# Design review: a nanobody against a Chloroflexota LysR family regulator

The target was a LysR family transcriptional regulator from Chloroflexota, possibly a single domain of it: MNLSQLEVLDAIVRTGSLTEASYDVGLTQSAVSYSLSRLETELGVKLLERGRQGVSLTRIGEEVLQHARIVLKQMEIIRQRTAQERGLAVGKLRFGCVPSPPRTTAGLAARP

The starting binder was a nanobody (VHH): EVQLLESGGGLVQPGGSLRLSCAASGRTVSSIIMGWFRQAPGKGREFVATINWGGSRIYYGDSVKGRFTISRDNSKNTAYLQMNSLRAEDTAVYYCAATKIVDGDYSDAEVYKYWGQGTQVTVSS

In silico complex, binder last:
Amino acid sequence: MNLSQLEVLDAIVRTGSLTEASYDVGLTQSAVSYSLSRLETELGVKLLERGRQGVSLTRIGEEVLQHARIVLKQMEIIRQRTAQERGLAVGKLRFGCVPSPPRTTAGLAARP
Amino acid sequence: EVQLLESGGGLVQPGGSLRLSCAASGRTVSSIIMGWFRQAPGKGREFVATINWGGSRIYYGDSVKGRFTISRDNSKNTAYLQMNSLRAEDTAVYYCAATKIVDGDYSDAEVYKYWGQGTQVTVSS
Repeated sequence: MNLSQLEVLDAIVRTGSLTEASYDVGLTQSAVSYSLSRLETELGVKLLERGRQGVSLTRIGEEVLQHARIVLKQMEIIRQRTAQERGLAVGKLRFGCVPSPPRTTAGLAARP
Repeated sequence: EVQLLESGGGLVQPGGSLRLSCAASGRTVSSIIMGWFRQAPGKGREFVATINWGGSRIYYGDSVKGRFTISRDNSKNTAYLQMNSLRAEDTAVYYCAATKIVDGDYSDAEVYKYWGQGTQVTVSS
């Protein structure tokens, strides 16, 4: 199981379209289908099923999606926190502003 | 199990406006597509509008395009239908509908599994 597979599952549900999901994740539609098939094989369950009216999440697919969204949110937080740290370090160097501050050194150091 | 509750219907004069709301509750409401249909007396159910969970795919029936706007607030699991420039022909019971089907034809009522009880909109001169 990998993060790309979870991103594919979320994109399908979020967009409501296999075609738009493939564009969102930068894959072909066949790669999207393959990614889901591999995830289903590894988990030993079907996440999607085809019916007369279209494709729907299975009950376990809905539960997997809920957890997948939590994982993807944590990834976003990691990226945001690390980007904030890089911006803070660059800002200090580029502005040279150290008055002494606000001495709010503890406050400034704690803020991204 | 998704439950839908409409509100906001009523009597309005031609040219007026109303805003309908549909609150969704139950399990797995964070992945539903929501839409509106209407049924005038003696007629079949007509597609009005649909919106996906992400808000990026919105479709309108031809008779309401340009006058009605669908939106949703996912923090409240609620869809809205802003109806402007109302006409006598807009008089109908308006039904909120929802589905968990992805990659379906959301203008087709048979795609929607969950339905509200309906709210009456009457446009009377």

## The site

The target site comprised a stretch from Ile12 to Glu20, helical except for a loop at Gly16 and Ser17; strand residues Leu48 and Gly54 to Ser56, with Gln53 in an adjoining loop; and a helix bearing Arg59, Glu62, Leu65, Gln66 and Arg69. Numbering is sequential along each chain and follows no antibody scheme.

Nothing was measured in the lab: the structures were predicted, and each effect was judged by a computed score for the interface. Each variant was made from, and compared with, the best design so far, called the baseline.

## The flanks of CDR2 and CDR1

The first mutation was p.Ile58Thr in CDR2. The starting nanobody could not be placed reliably on the target, so the isoleucine had no assignable contacts. The variant was superior by the score and became the baseline. Binder Thr58 made no consistent contact with the target, leaving the gain unexplained.

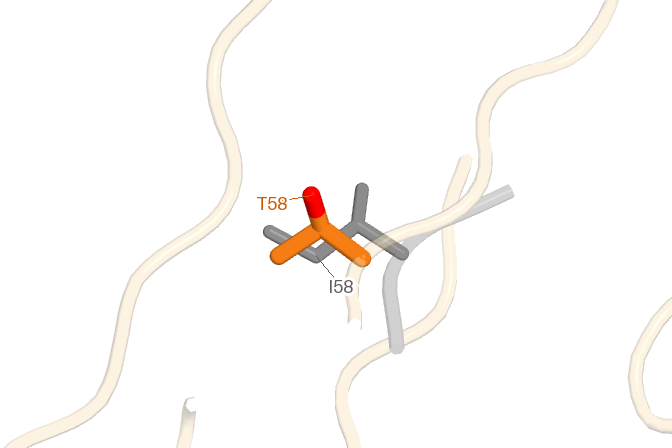
The p.Ile58Thr mutation, with the old side chain in gray and the new in orange; target residues, blue in the close-ups, are too distant to appear here. These views use one predicted model apiece and draw its polar contacts as dashes; the text counts only contacts that most of the models share.

In CDR1, p.Arg27Lys replaced an arginine that lay against target Arg59 despite their like charges. Predicted affinity was essentially unchanged, and the baseline kept arginine. The lysine had no steady partner, which suggested that the contact with target Arg59 was worth little on balance.

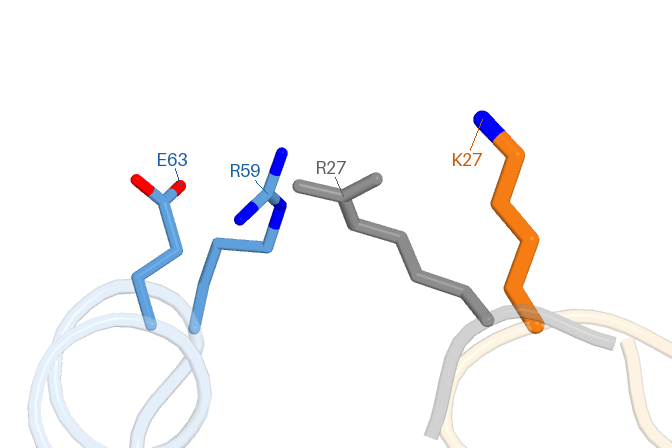
The p.Arg27Lys mutation beside target Arg59 and Glu63.

## CDR3 between the target's loop and strand

The p.Val102Leu mutation lengthened a side chain that touched target Ile12, Val13 and Val55, at a position making backbone hydrogen bonds with target Ser17 and Val55. It was expected to enhance affinity and was carried forward.

The leucine kept the backbone bond with target Val55 and rested against target Gly16, Val55 and Ser56. Its neighbour, binder Asp103, gained a backbone hydrogen bond with target Gly16 and contact with target Ser17, while binder Arg27 lost its packing against target Arg59. The extra carbon probably seated this part of CDR3 better between loop and strand.

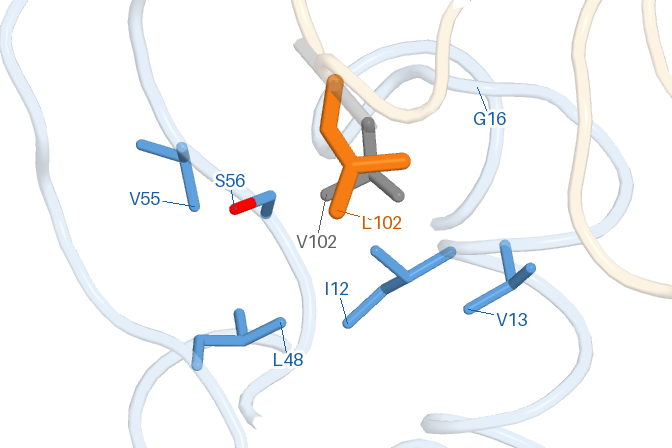
The p.Val102Leu mutation among target Ile12, Val13, Gly16, Leu48, Val55 and Ser56.

With p.Leu102Ser, a small polar residue replaced the leucine lying on target Gly16, Val55 and Ser56. This variant was far inferior by the score, and leucine stayed. No reliable binding arrangement emerged. Serine has the same backbone groups available for hydrogen bonding, so the nonpolar side chain was probably needed to hold them in place.

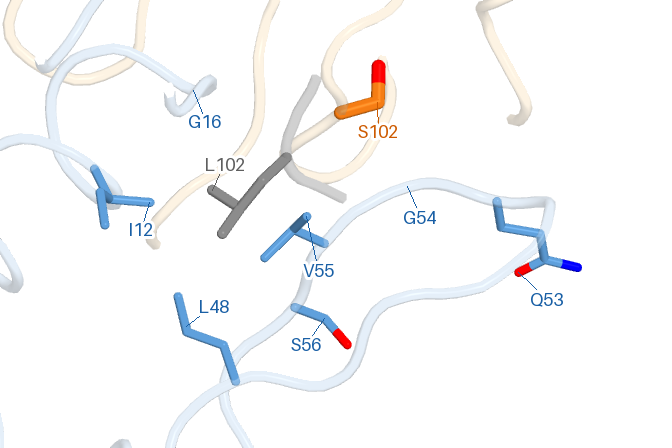
The p.Leu102Ser mutation with target Ile12, Gly16, Leu48 and Gln53 to Ser56.

Binder Lys100 formed a salt bridge with target Glu62, and p.Lys100Phe put an aromatic ring in its place. The change was expected to reduce affinity and was not kept.

The phenylalanine only grazed target Val55, Ser56 and Leu57. Binder Arg27 took over the bridge to target Glu62 and binder Leu102 reached target Leu48. However, binder Trp53 lost its backbone hydrogen bond with target Arg14, and binder Asp103 its packing against target Leu18. The ring may have added bulk without finding a surface to bury itself against.

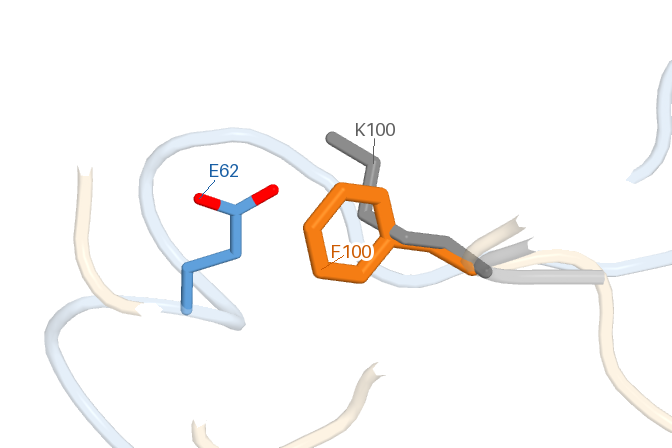
The p.Lys100Phe mutation near target Glu62.

The p.Asp103Ile mutation removed an aspartate closely engaged with the target's loop. It had made a backbone hydrogen bond with target Gly16, and had both touched and hydrogen-bonded to target Ser17 and Leu18, bonding to the latter's backbone. Predicted affinity fell sharply, so aspartate remained.

The isoleucine instead lay against target Val55 and formed a backbone bond with it. Binder Leu102 traded contact with target Gly16 for target Val13, while binder Asn52 lost its packing against target Thr15 and binder Trp53 its bond with target Arg14. A side chain unable to accept hydrogen bonds apparently let CDR3 slip, disturbing CDR2 as well.

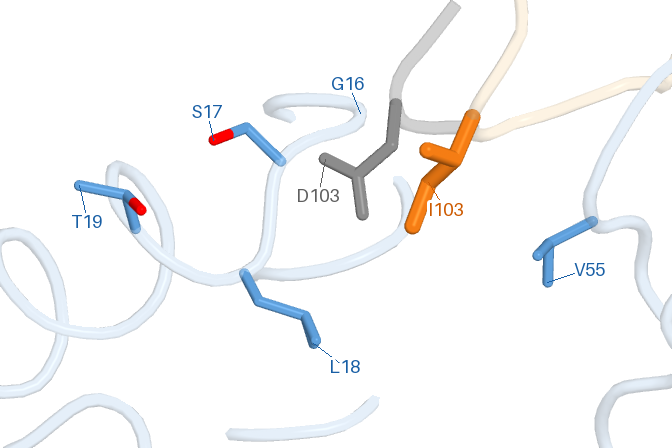
The p.Asp103Ile mutation with target Gly16 to Thr19 and Val55.

Further along CDR3, p.Tyr106Arg replaced a tyrosine hydrogen-bonded to the backbone of target Gly16. The variant was inferior by the score and was set aside.

The arginine merely brushed target Thr15 and Gly16. Binder Asp103 gained a salt bridge with target Arg50 and a bond to the backbone of target Val55, and binder Leu102 reached target Val13. In CDR2, though, Asn52 lost its bond and packing with target Thr15, and Trp53 its bond with target Arg14. Tyrosine probably supported an orientation in which both loops could engage.

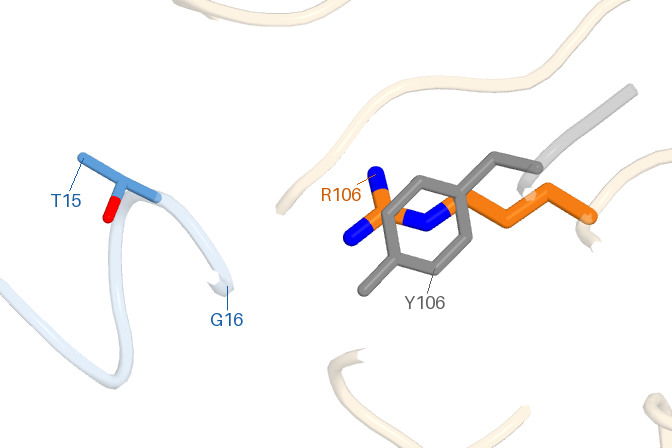
The p.Tyr106Arg mutation beside target Thr15 and Gly16.

Binder Ile101 lay across target Gln53 and Gly54, and p.Ile101Lys made it long, flexible and charged. This was expected to reduce affinity, and the baseline stood. Lysine still touched target Gln53 but missed target Gly54, suggesting that a branched hydrocarbon covered the strand better.

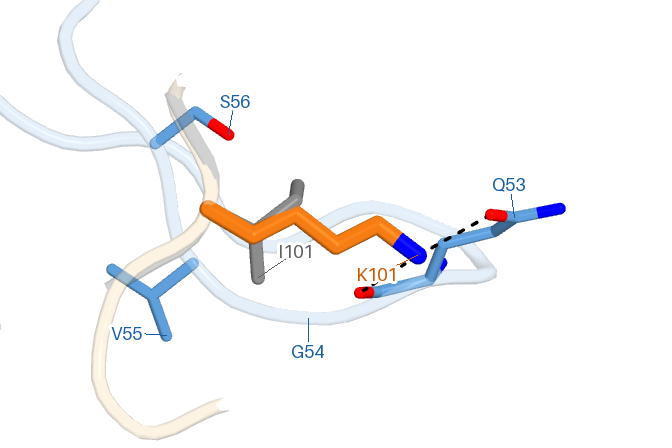
The p.Ile101Lys mutation along target Gln53 to Ser56.

The p.Ile101Ala mutation cut the same isoleucine, over target Gln53 and Gly54, back to a methyl group. It was inferior by the score, and isoleucine was retained. Again only the contact with target Gln53 survived. Since a long charged residue and a short neutral one fared alike, lost cover of target Gly54 was a likelier cause than charge.

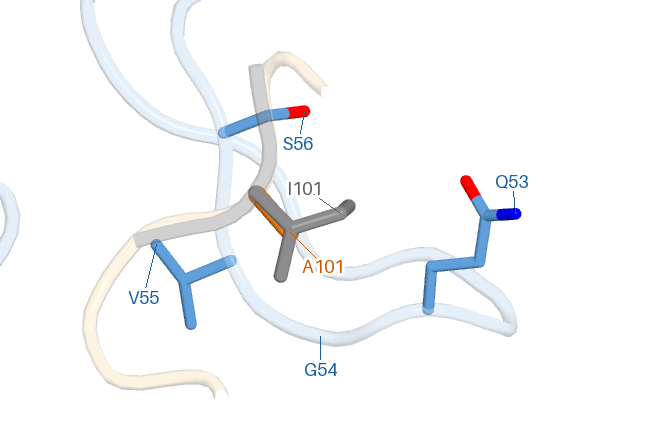
The p.Ile101Ala mutation along target Gln53 to Ser56.

## CDR1, the ends of CDR3 and the Arg59–Arg69 helix

In CDR1, p.Ser30Thr added a methyl group to a residue whose backbone hydrogen-bonded to target Arg69. The variant was comparable by the score and was not adopted. Threonine made the same bond, as might be expected of an interaction that did not use the side chain.

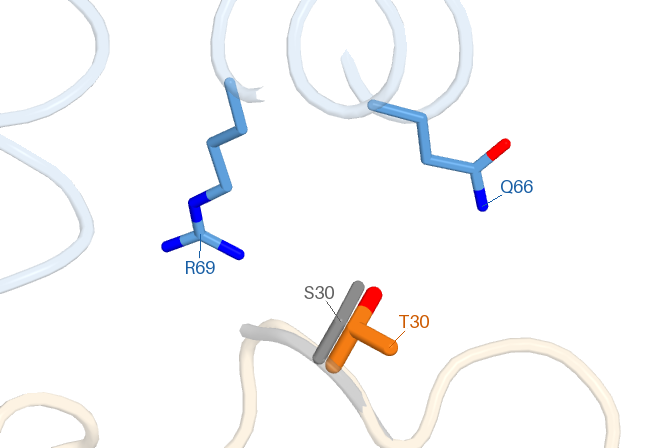
The p.Ser30Thr mutation near target Gln66 and Arg69.

One variant combined p.Ser30Ala, p.Lys100Gly, p.Ser107Thr and p.Glu110Tyr. Beforehand, binder Ser30 bonded to target Arg69, binder Lys100 paired with target Glu62, binder Ser107 had no steady contact, and binder Glu110 only skimmed target Gln53. Together the mutations were expected to enhance affinity, and all four entered the baseline.

Binder Tyr110 lay against target Gln53 and hydrogen-bonded to it through its own backbone. Binder Ala30 and Thr107 had no consistent partners, and the new glycine scarcely reached target Val55 and Ser56. Binder Arg27 gained a salt bridge with target Glu62 and packing against target Arg59. Binder Trp53 lost its bond with target Arg14, and binder Asp103 its packing against target Leu18.

The same bridge and the same losses had accompanied p.Lys100Phe, so they could not alone explain either outcome. The tyrosine's contacts or the glycine's flexibility may have helped, but no mutation was isolated.

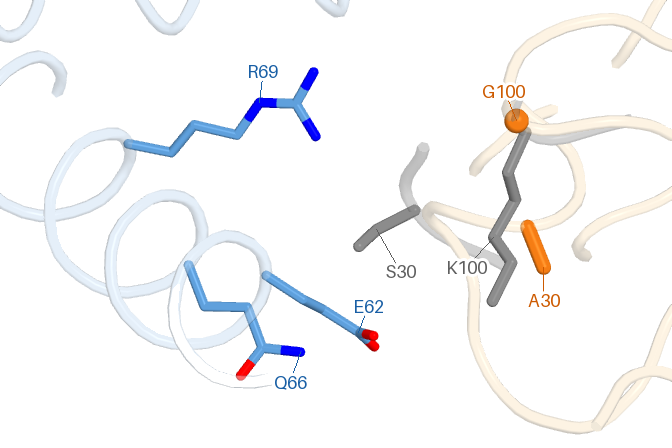
The p.Lys100Gly and p.Ser30Ala mutations with target Glu62, Gln66 and Arg69.

The p.Ser31Val mutation changed a CDR1 serine that had no regular contact with the target. It proved superior by the score and joined the baseline. Valine made no steady contact either, but binder Val29 now touched target Gln66. The benefit was probably indirect, with the branched side chain altering the shape of CDR1.

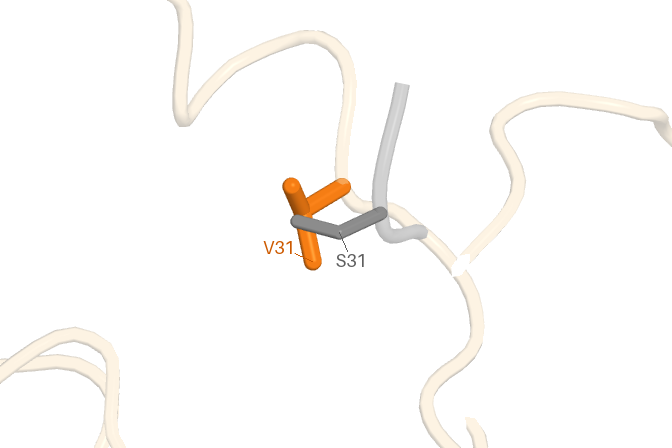
The p.Ser31Val mutation, with no target residue near enough to be drawn.

## The Ile12–Val55 surface and its surroundings

Another variant brought together p.Ile33Leu, p.Gly54Leu, p.Leu102Arg and p.Tyr110Asn. Binder Ile33 had grazed target Gly16, binder Gly54 had shared a backbone bond with target Arg14, and binder Tyr110 had engaged target Gln53. Binder Leu102 by now sat against target Ile12, Gly16 and Val55. The combination was expected to reduce affinity greatly and was discarded.

The nanobody could no longer be placed with confidence. Arginine on a nonpolar surface was a plausible cause, as was crowding where the glycine had been, but the effects could not be separated.

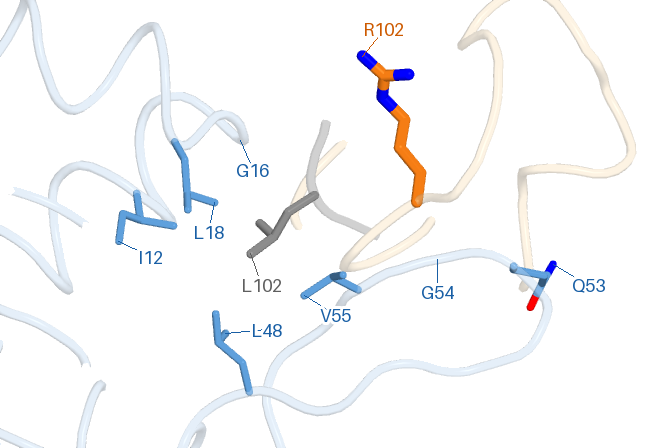
The p.Leu102Arg mutation, with the variant laid onto the earlier design's pose, among target Ile12, Gly16, Leu18, Leu48 and Gln53 to Val55.

The mutations p.Arg27Ser, p.Gly100Ser, p.Leu102Tyr and p.Asp103Asn were also made together. The arginine had contacted target Arg59 and Glu62, and the glycine had brushed target Val55 and Ser56. The leucine had covered target Ile12, Gly16 and Val55, and the aspartate had bonded to target Gly16 through Leu18. By the score this variant was far inferior, and none of it was kept.

No dependable complex was predicted. The loss of both charges and a larger, more polar residue at binder position 102 could each have contributed.

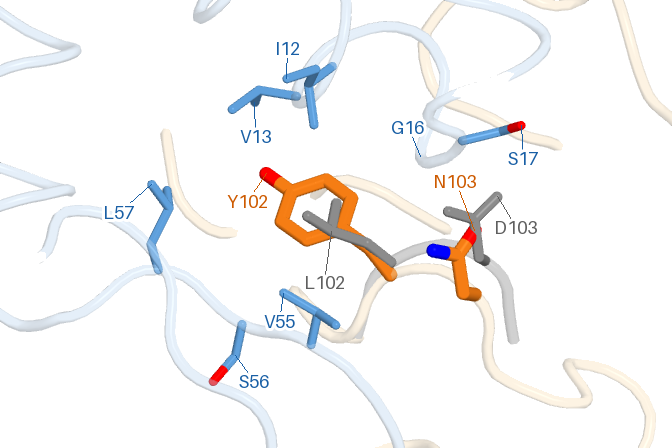
The p.Leu102Tyr and p.Asp103Asn mutations with target Ile12, Val13, Gly16, Ser17 and Val55 to Leu57.

On its own, p.Arg27Leu replaced the arginine that lay against target Arg59 and formed a salt bridge with target Glu62. It was expected to reduce affinity, so arginine stayed.

Leucine still touched target Glu62 but could not pair with its charge, and binder Val29 shifted from target Gln66 to target Leu57. The lost bridge was the likely cost. The earlier, harmless swap to lysine had kept the charge and had come while binder Lys100 still supplied that bridge.

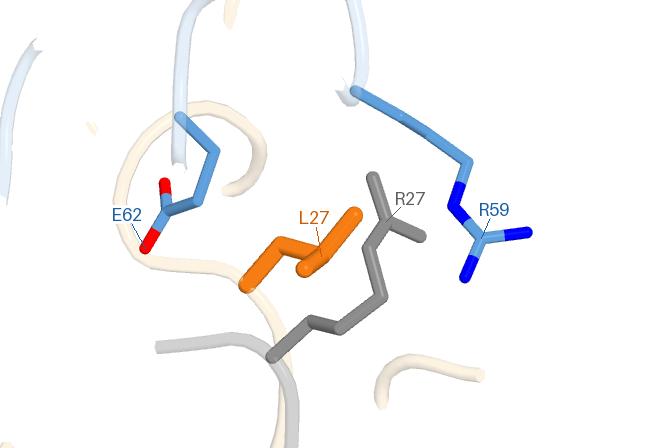
The p.Arg27Leu mutation beside target Arg59 and Glu62.

The p.Leu102Phe mutation enlarged the nonpolar side chain resting on target Ile12, Gly16 and Val55. The variant was far inferior by the score, and leucine was retained.

Phenylalanine kept those contacts and the backbone bond with target Val55, and also reached target Val13, Leu48, Ser56 and Leu57. The contacts therefore did not explain the drop. The ring may have been too large or rigid for the space, making its wider reach a sign of crowding.

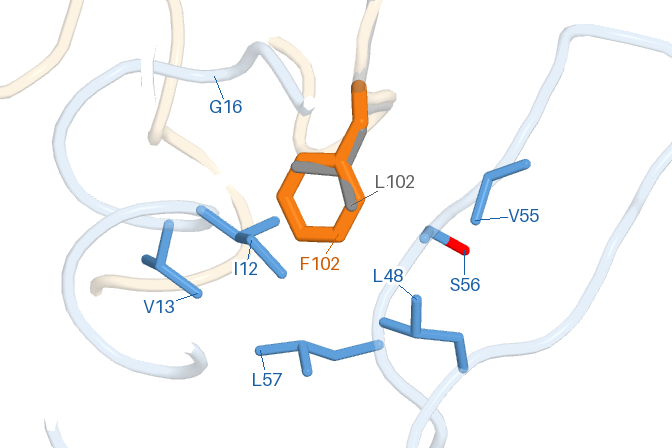
The p.Leu102Phe mutation among target Ile12, Val13, Gly16, Leu48 and Val55 to Leu57.

## The whole interface

The best design carried p.Ser30Ala, p.Ser31Val, p.Ile58Thr, p.Lys100Gly, p.Val102Leu, p.Ser107Thr and p.Glu110Tyr. It was far superior to the start by the score, although its interface was predicted with only moderate confidence.

Its sequence was: EVQLLESGGGLVQPGGSLRLSCAASGRTVAVIIMGWFRQAPGKGREFVATINWGGSRTYYGDSVKGRFTISRDNSKNTAYLQMNSLRAEDTAVYYCAATGILDGDYTDAYVYKYWGQGTQVTVSS

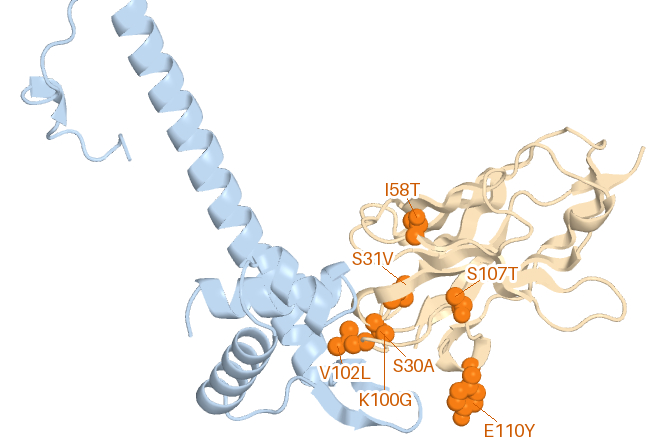
The whole final complex, with the target in pale blue, the binder in pale orange and side chains that differ from the start as orange spheres.

The predictions favored a CDR3 that spanned the target's loop and strand. At binder position 102 they preferred a medium-sized aliphatic residue against target Ile12, Gly16 and Val55, with leucine ahead of valine. They also favored binder Asp103 for hydrogen bonds to target Gly16 through Leu18, binder Ile101 over target Gln53 and Gly54, and binder Tyr106 at the backbone of target Gly16. Target Glu62 appeared to want a positive partner, supplied in the end by binder Arg27.

Other contacts were never tested singly. Binder Tyr110 engaged target Gln53. In CDR2, Asn52, Trp53 and Gly54 between them met target Arg14, Thr15 and Arg69. Binder Val29 touched target Glu62 and Gln66, and binder Ile32 touched target Val13. Salt bridges joined binder Arg57 to target Glu20 and binder Glu1 to target Arg59.

Binder Val31 and Thr58 were favored without steady contact, so positions beside the interface also deserved attention. The binder substitutions that the predictions most strongly disfavored were serine or phenylalanine at 102 and isoleucine at 103, followed by lysine or alanine at 101, phenylalanine at 100, arginine at 106, and leucine at 27 once that position carried the bridge to target Glu62.